# Side-chain swaps in a minibinder against a Halolactibacillus cupin

The target is a cupin type-2 domain-containing protein from Halolactibacillus.

Target sequence: MYPFNRLPRQNSVPYVTNIDTLTQQNNAYRRVIWTGDELQLVVMSIPPMGDIPLERHDAEDQFIRVEQGQAWAIVGPNEQQLNQQWILEEDDVLLIPKGYAHYIKNLNNAPLKLYTLYAPPHHPPHVIEQLPS

Starting minibinder: MLSEEERELIEYLRERVNISDEDLLEEATNYVKSIGGSEEDVEEIYRLAKEAGEHEVIVEELEKRLKGFARAPENVRRRIVAAFRVMLFLALLQ

Predicted starting complex, target first:
Amino acid sequence: MYPFNRLPRQNSVPYVTNIDTLTQQNNAYRRVIWTGDELQLVVMSIPPMGDIPLERHDAEDQFIRVEQGQAWAIVGPNEQQLNQQWILEEDDVLLIPKGYAHYIKNLNNAPLKLYTLYAPPHHPPHVIEQLPS
Amino acid sequence: MLSEEERELIEYLRERVNISDEDLLEEATNYVKSIGGSEEDVEEIYRLAKEAGEHEVIVEELEKRLKGFARAPENVRRRIVAAFRVMLFLALLQ
Repeated sequence: MYPFNRLPRQNSVPYVTNIDTLTQQNNAYRRVIWTGDELQLVVMSIPPMGDIPLERHDAEDQFIRVEQGQAWAIVGPNEQQLNQQWILEEDDVLLIPKGYAHYIKNLNNAPLKLYTLYAPPHHPPHVIEQLPS
Repeated sequence: MLSEEERELIEYLRERVNISDEDLLEEATNYVKSIGGSEEDVEEIYRLAKEAGEHEVIVEELEKRLKGFARAPENVRRRIVAAFRVMLFLALLQ
């Protein structure tokens, strides 16, 4: 029997998890897992054929790693000039500097499971969004 | 067909995306050739999928036209399908 990962009891203290298991077990569209002073861990499950809408983070760099599924990433130096793209497979990492715009599309009829790090933190601690807005 | 939300997203991206499908077409062709297909197969599968406007046509045509597709490694099959899906989405932005 594979044990379930535990969620942290509080932020800004040491926390250990298996990120692959935690990300794949997550069914919420967005779930903030842990928020420190300089780093925030978030897991996501994008519904079949769904997406992460075009957005830009003016204050944060972002790390994205695909744990399950395939994503199409469209990226550009601003929201008006999306000029780069990649197909991301499992274990692929996309690093997005602050100020760059990005759009992520789930290419499959199964959920896309990914986790992301924001540096510094972006979302309020303890946010859970069960479905896309 | 496309929902109102999907049409709005496509119109929004169309004004902002400047991405060629040339690299994806080349990638798809190379993978298709690696399993015994041809550039003509890529063109015809793309044309039929574009005409139908549905992703499911891609897999159906790959299986029908390319006997090597079903026997290919899972990662190769998924990459071929993904390339066609992206090319179809880019065509909607044109």

All structures here are computed, and every effect on binding is a prediction rather than a measurement.

## 1. R16L and I19R

The first mutant combines the binder swaps R16L and I19R and ranks far lower than the starting design, which remains the running best. Binder R16, in helix 1, originally lies against target E79, Q80 and L82 and forms a backbone-to-backbone hydrogen bond with L82. In the following loop, I19 rests on target L82, N83 and Q85. The mutant cannot be placed reliably on the target. Shortening one side chain and putting charge into a packed site could each be responsible.

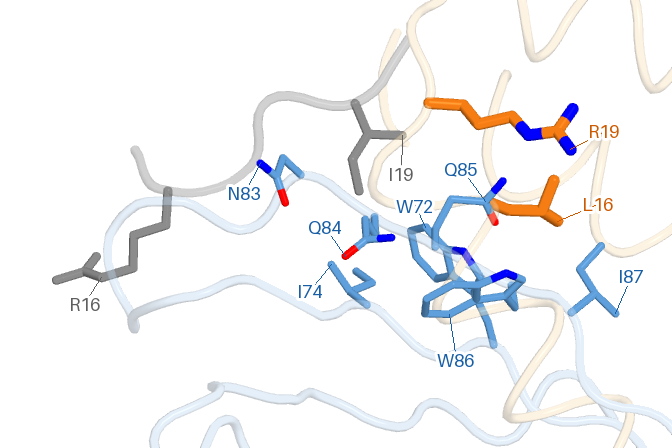
R16L and I19R overlaid on the earlier pose, with old side chains in gray, new ones in orange and target residues, including W72, N83 and Q85, in blue. Only one of the repeated predictions is pictured each time, with dashes for its possible hydrogen bonds; the text counts only contacts that most of the models share.

## 2. R79G and R85G

Swapping two helix 6 arginines, R79G and R85G, gives a mutant that ranks far lower. In the running best, binder R79 forms a salt bridge with target E89, leans on I87 and hydrogen-bonds to its backbone. Binder R85 hydrogen-bonds to target N108 and the L107 backbone. Glycine can supply none of these side-chain interactions and also tends to loosen helices, so either effect may explain why no dependable binding arrangement emerges.

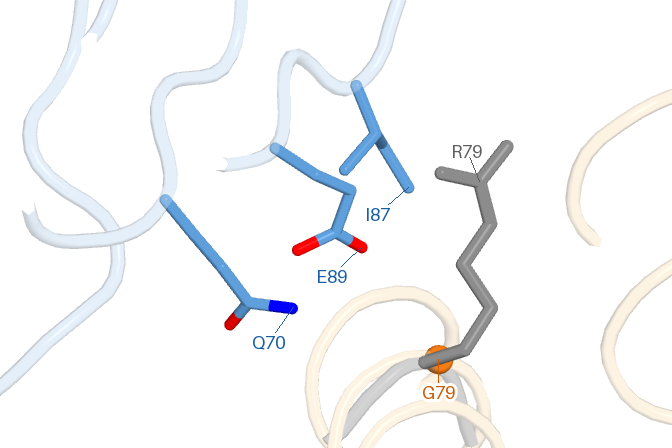
R79G superimposed on the earlier pose, beside target Q70, I87 and E89.

## 3. H55M and R79L

With H55M and R79L, the design again ranks far lower. Binder H55, in helix 4, has no persistent target contact, which directs suspicion toward position 79. Leucine suits a helix but cannot reproduce arginine's pairing with target E89, and the mutant's position on the target is uncertain. An effect of H55M on the binder's fold cannot be excluded.

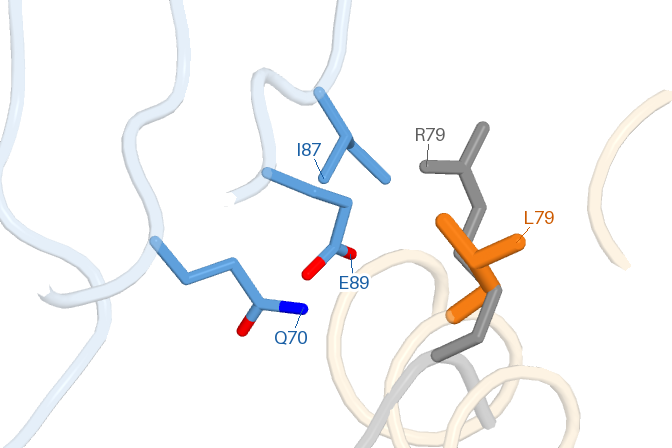
R79L with target Q70, I87 and E89.

## 4. E27Q

The single swap E27Q ranks higher and becomes the running best. Binder E27, in helix 2, makes no lasting contact, whereas Q27 hydrogen-bonds to target Q85. Glutamine keeps the reach of glutamate but trades its charge for an amide that can both donate and accept hydrogen bonds, a plausible match for another glutamine. Salt bridges also appear from binder R78 to target E89 and from binder R79 to target D92, so the benefit may not be wholly local.

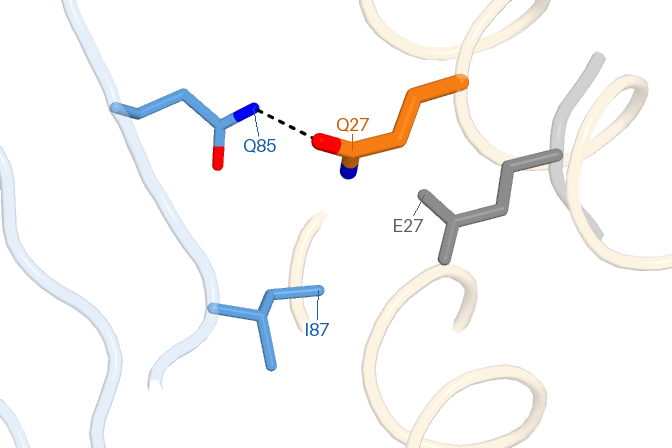
E27Q next to target Q85 and I87.

## 5. N18D

N18D leaves the ranking about level and is not kept. This binder loop residue hydrogen-bonds to target L82 through the backbones of both partners, and aspartate preserves the bond. A main-chain interaction can reasonably tolerate a side chain of similar shape. Binder V17 loses its contact with target I74, at no evident cost.

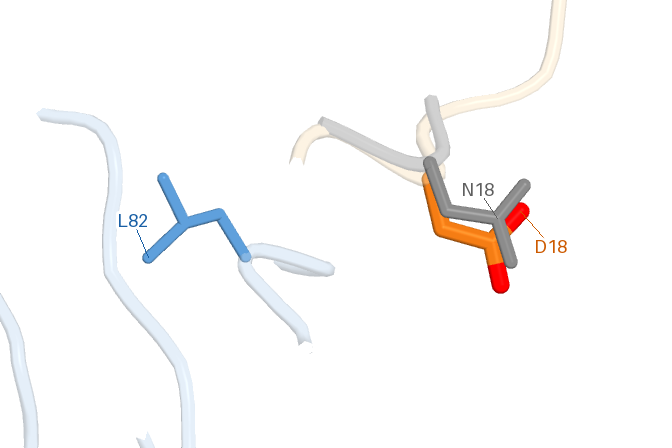
N18D alongside target L82.

## 6. M87L

The M87L mutant ranks higher, and the swap joins E27Q in the running best. Neither methionine nor leucine at this helix 6 position touches the target consistently, so direct contacts do not explain the gain. Elsewhere, binder F89 meets target K105, while binder R79 loses its bridge to target D92 and binder L90 leaves target W72. The less flexible leucine may alter how the helix sits within the binder.

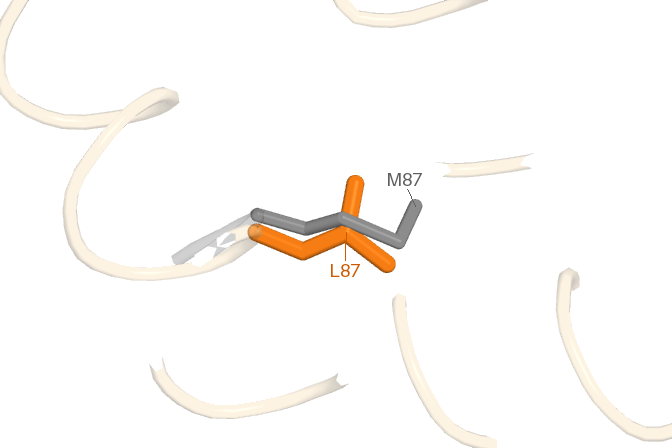
M87L, with no target residue near enough to be drawn.

## 7. D23E and R85K

Together, D23E and R85K rank higher, and both are carried forward. In helix 2, binder D23 has no regular partner, while the longer E23 just reaches target Q85. Binder K85 retains arginine's hydrogen bonds to target N108 and the L107 backbone and adds packing against L107. Lysine appears well suited here, with a hydrocarbon stem for the leucine and an amine for the polar groups. Binder L24 also gains contact with target W72. Neither swap can be credited alone.

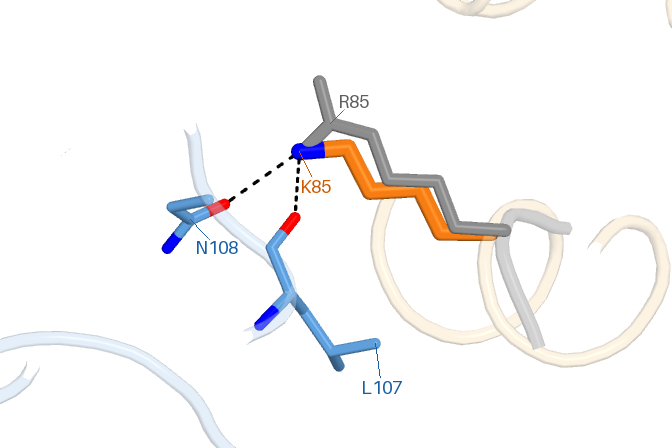
R85K facing target L107 and N108.

## 8. V86L

V86L ranks far lower than the running best. Binder V86, in helix 6, nestles among target W72, I87 and L107, a hydrophobic patch. Leucine is also nonpolar but is longer and branches farther from the backbone, and the mutant has no convincing docked position. The likely reading is that this site is selective for size and shape, with little room beyond valine.

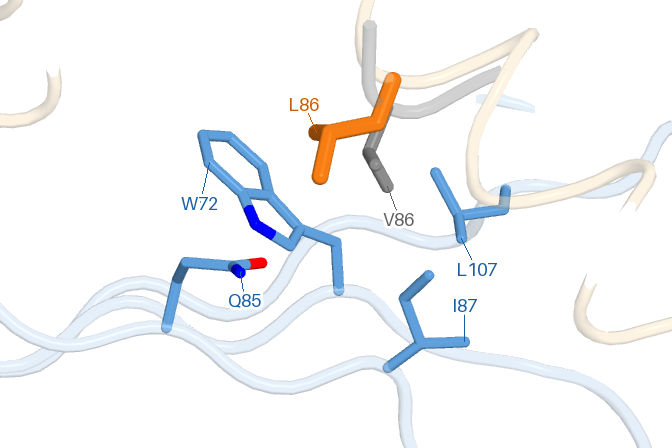
V86L among target W72, Q85, I87 and L107.

## 9. R78S and K85L

Pairing R78S with K85L sends the design far lower in the ranking. Binder R78, in helix 6, makes a backbone hydrogen bond to target Q70, and K85 engages target L107 and N108. After the swaps, the complex is too uncertain for contacts to be assigned. Serine could in principle keep a backbone bond, whereas leucine lacks lysine's hydrogen-bonding tip. That makes K85L the more obvious suspect, although the swaps are not separated.

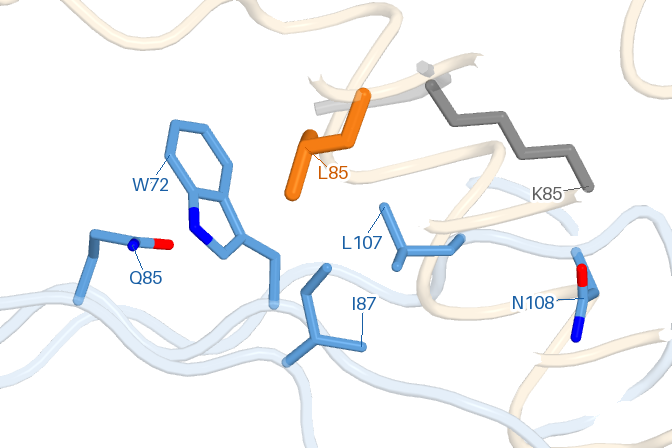
K85L laid onto the earlier pose, near target W72, I87, L107 and N108.

## 10. A82G

A82G ranks about the same, and the running best keeps its alanine. Binder A82, in helix 6, sits against target I87, while glycine only grazes Q70, I87 and L107. Meanwhile, binder R78 gains packing with target Q70 and a salt bridge with E89. These additions may offset the loss of the methyl group.

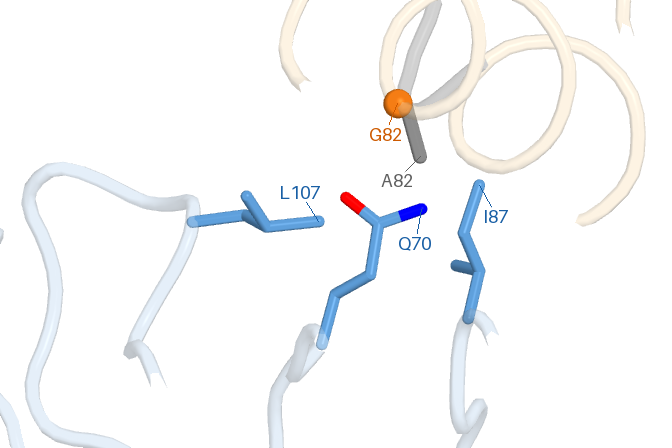
A82G near target Q70, I87 and L107.

## 11. N18D and R79K

The ranking is essentially unchanged by N18D with R79K, and neither is adopted. Binder D18 again holds the backbone bond to target L82. In the running best, binder R79 now only brushes target Q70 and E89, and its lysine replacement lies against I87 and E89. Keeping a long, positive side chain near the acidic E89 may be why this swap is tolerated, unlike the earlier pairs containing glycine or leucine here.

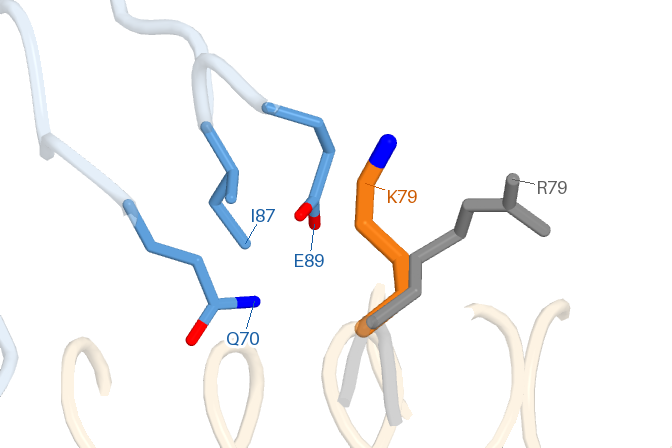
R79K beside target Q70, I87 and E89.

## 12. Y12W and I19L

The mutant carrying Y12W and I19L ranks far lower. In binder helix 1, tryptophan contacts target L54 just as tyrosine does. Binder L19 keeps isoleucine's contacts with target N83 and Q85 and adds W72 and Q84, but binder V17 parts from target I74 and binder L24 from W72. The reshaped loop residue may gain its contacts at its neighbors' expense, though the bulkier tryptophan could also contribute.

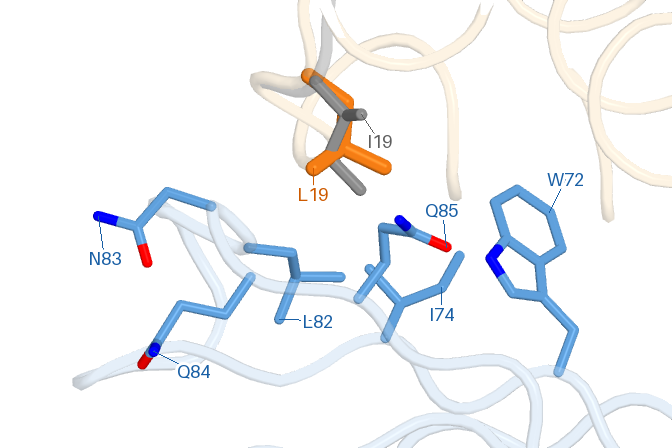
I19L with target W72, I74 and L82 through Q85.

## 13. E23G

On its own, E23G ranks far lower. Binder E23 only skims target Q85, yet the glycine mutant finds no well-defined place on the target. So slight a contact hardly explains so large a drop. Glycine may instead destabilize helix 2, which presents binder L24 and Q27 to the target.

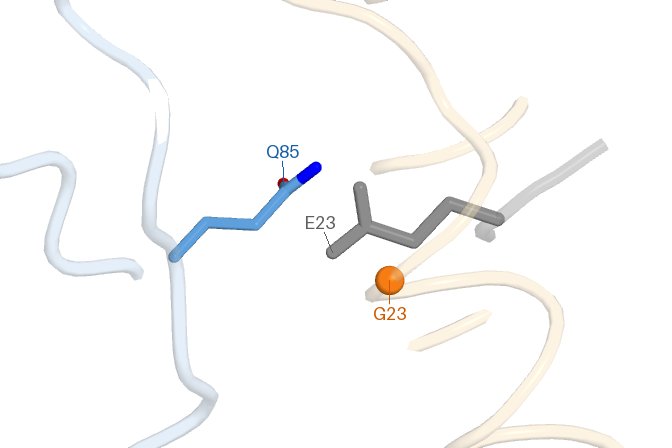
E23G close to target Q85.

## 14. N18S and E23S

The serine swaps N18S and E23S also rank far lower. Binder S23 gains a hydrogen bond to target Q85, but S18 loses the backbone bond to target L82 and scarcely meets it. Binder R16, V17 and L24 lose contact with target Q80, I74 and W72, respectively. New contacts from binder R78 to target E89 and from binder L90 to W72 evidently do not compensate. The pattern suggests a displaced loop, which either swap might cause.

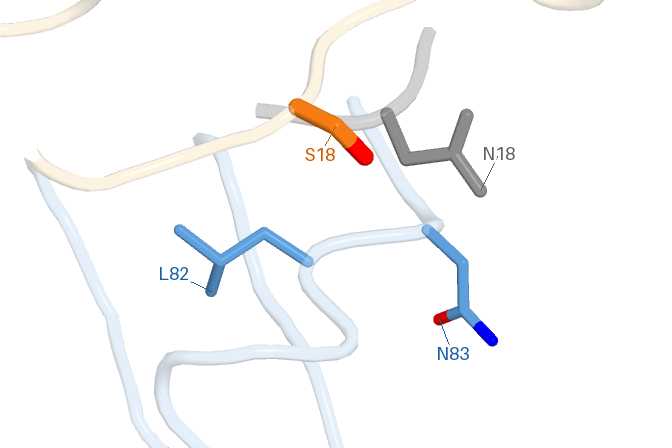
N18S alongside target L82 and N83.

## 15. E23R

The charge reversal E23R ranks lower, though the drop is smaller than with glycine. Binder R23 has no stable target partner, L24 comes away from target W72 and Q85, and Q27 loses its hydrogen bond to Q85. Binder I19 and L90 do gain contact with target L82 and W72, respectively. Arginine favors helices more than glycine does, which may limit the damage, but helix 2 still appears to disengage.

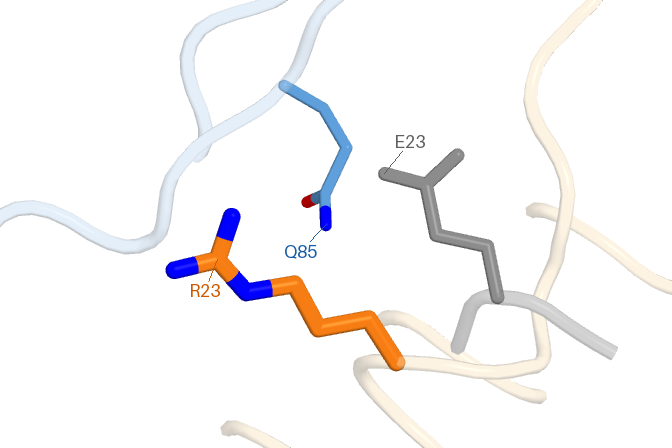
E23R and target Q85.

## 16. K85S

With K85S alone, the design ranks far lower. Serine makes only marginal contact with target L107, giving up lysine's packing there and its hydrogen bonds to L107 and N108. Binder V17 and L24 also lose target I74 and W72, respectively. Polarity alone therefore seems insufficient at position 85, where the side chain probably needs length to reach the target loop.

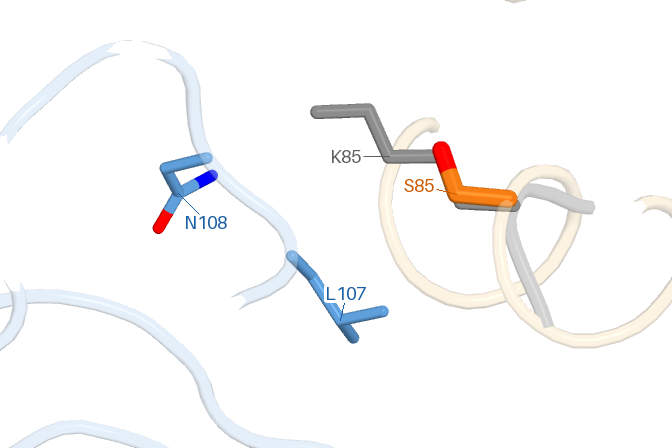
K85S opposite target L107 and N108.

## The resulting design and what the target favors

The best design overall carries D23E, E27Q, R85K and M87L. It ranks far higher than the start, and its interface is predicted with confidence.

Final sequence: MLSEEERELIEYLRERVNISDEELLEQATNYVKSIGGSEEDVEEIYRLAKEAGEHEVIVEELEKRLKGFARAPENVRRRIVAAFKVLLFLALLQ

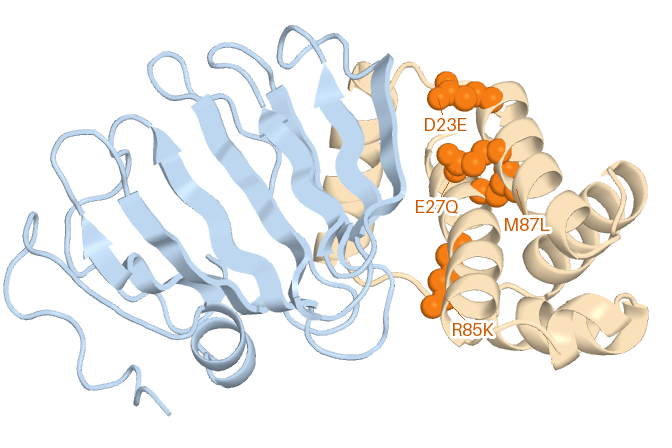
The final complex, with the target in pale blue, the binder in pale orange and side chains that differ from the start as orange spheres.

The predictions favor a binder that fits the hydrophobic patch of target W72, I87 and L107 closely and meets the polar groups around it. Binder L24, A82, V86 and F89 cover this patch. Position 86 favors compact valine over leucine, whereas position 82 tolerates glycine. Position 85 favors a long, positive hydrogen-bond donor, lysine or arginine, that reaches target L107 and N108. Either also serves at binder position 79, and leucine is preferred to methionine at binder position 87 despite making no direct contact.

Along target L82 to Q85, the models favor backbone hydrogen bonds from binder positions 16 and 18, with asparagine or aspartate at 18, and glutamine at 27 to pair with Q85. Binder position 23 fares best when acidic. The packing of binder V17 on target I74 and of L24 on W72 is worth preserving, since several much lower-ranked mutants lose both. Binder Y12, R16 and I19 are safest retained, although they are changed only in pairs, while L9 and L13, which rest on target Y103, remain untested.

The predictions disfavor extra bulk at binder position 86, a short side chain at 85, and glycine or arginine at 23. On the weaker evidence of paired swaps, they also disfavor removing the positive charge at 79 or introducing one at 19.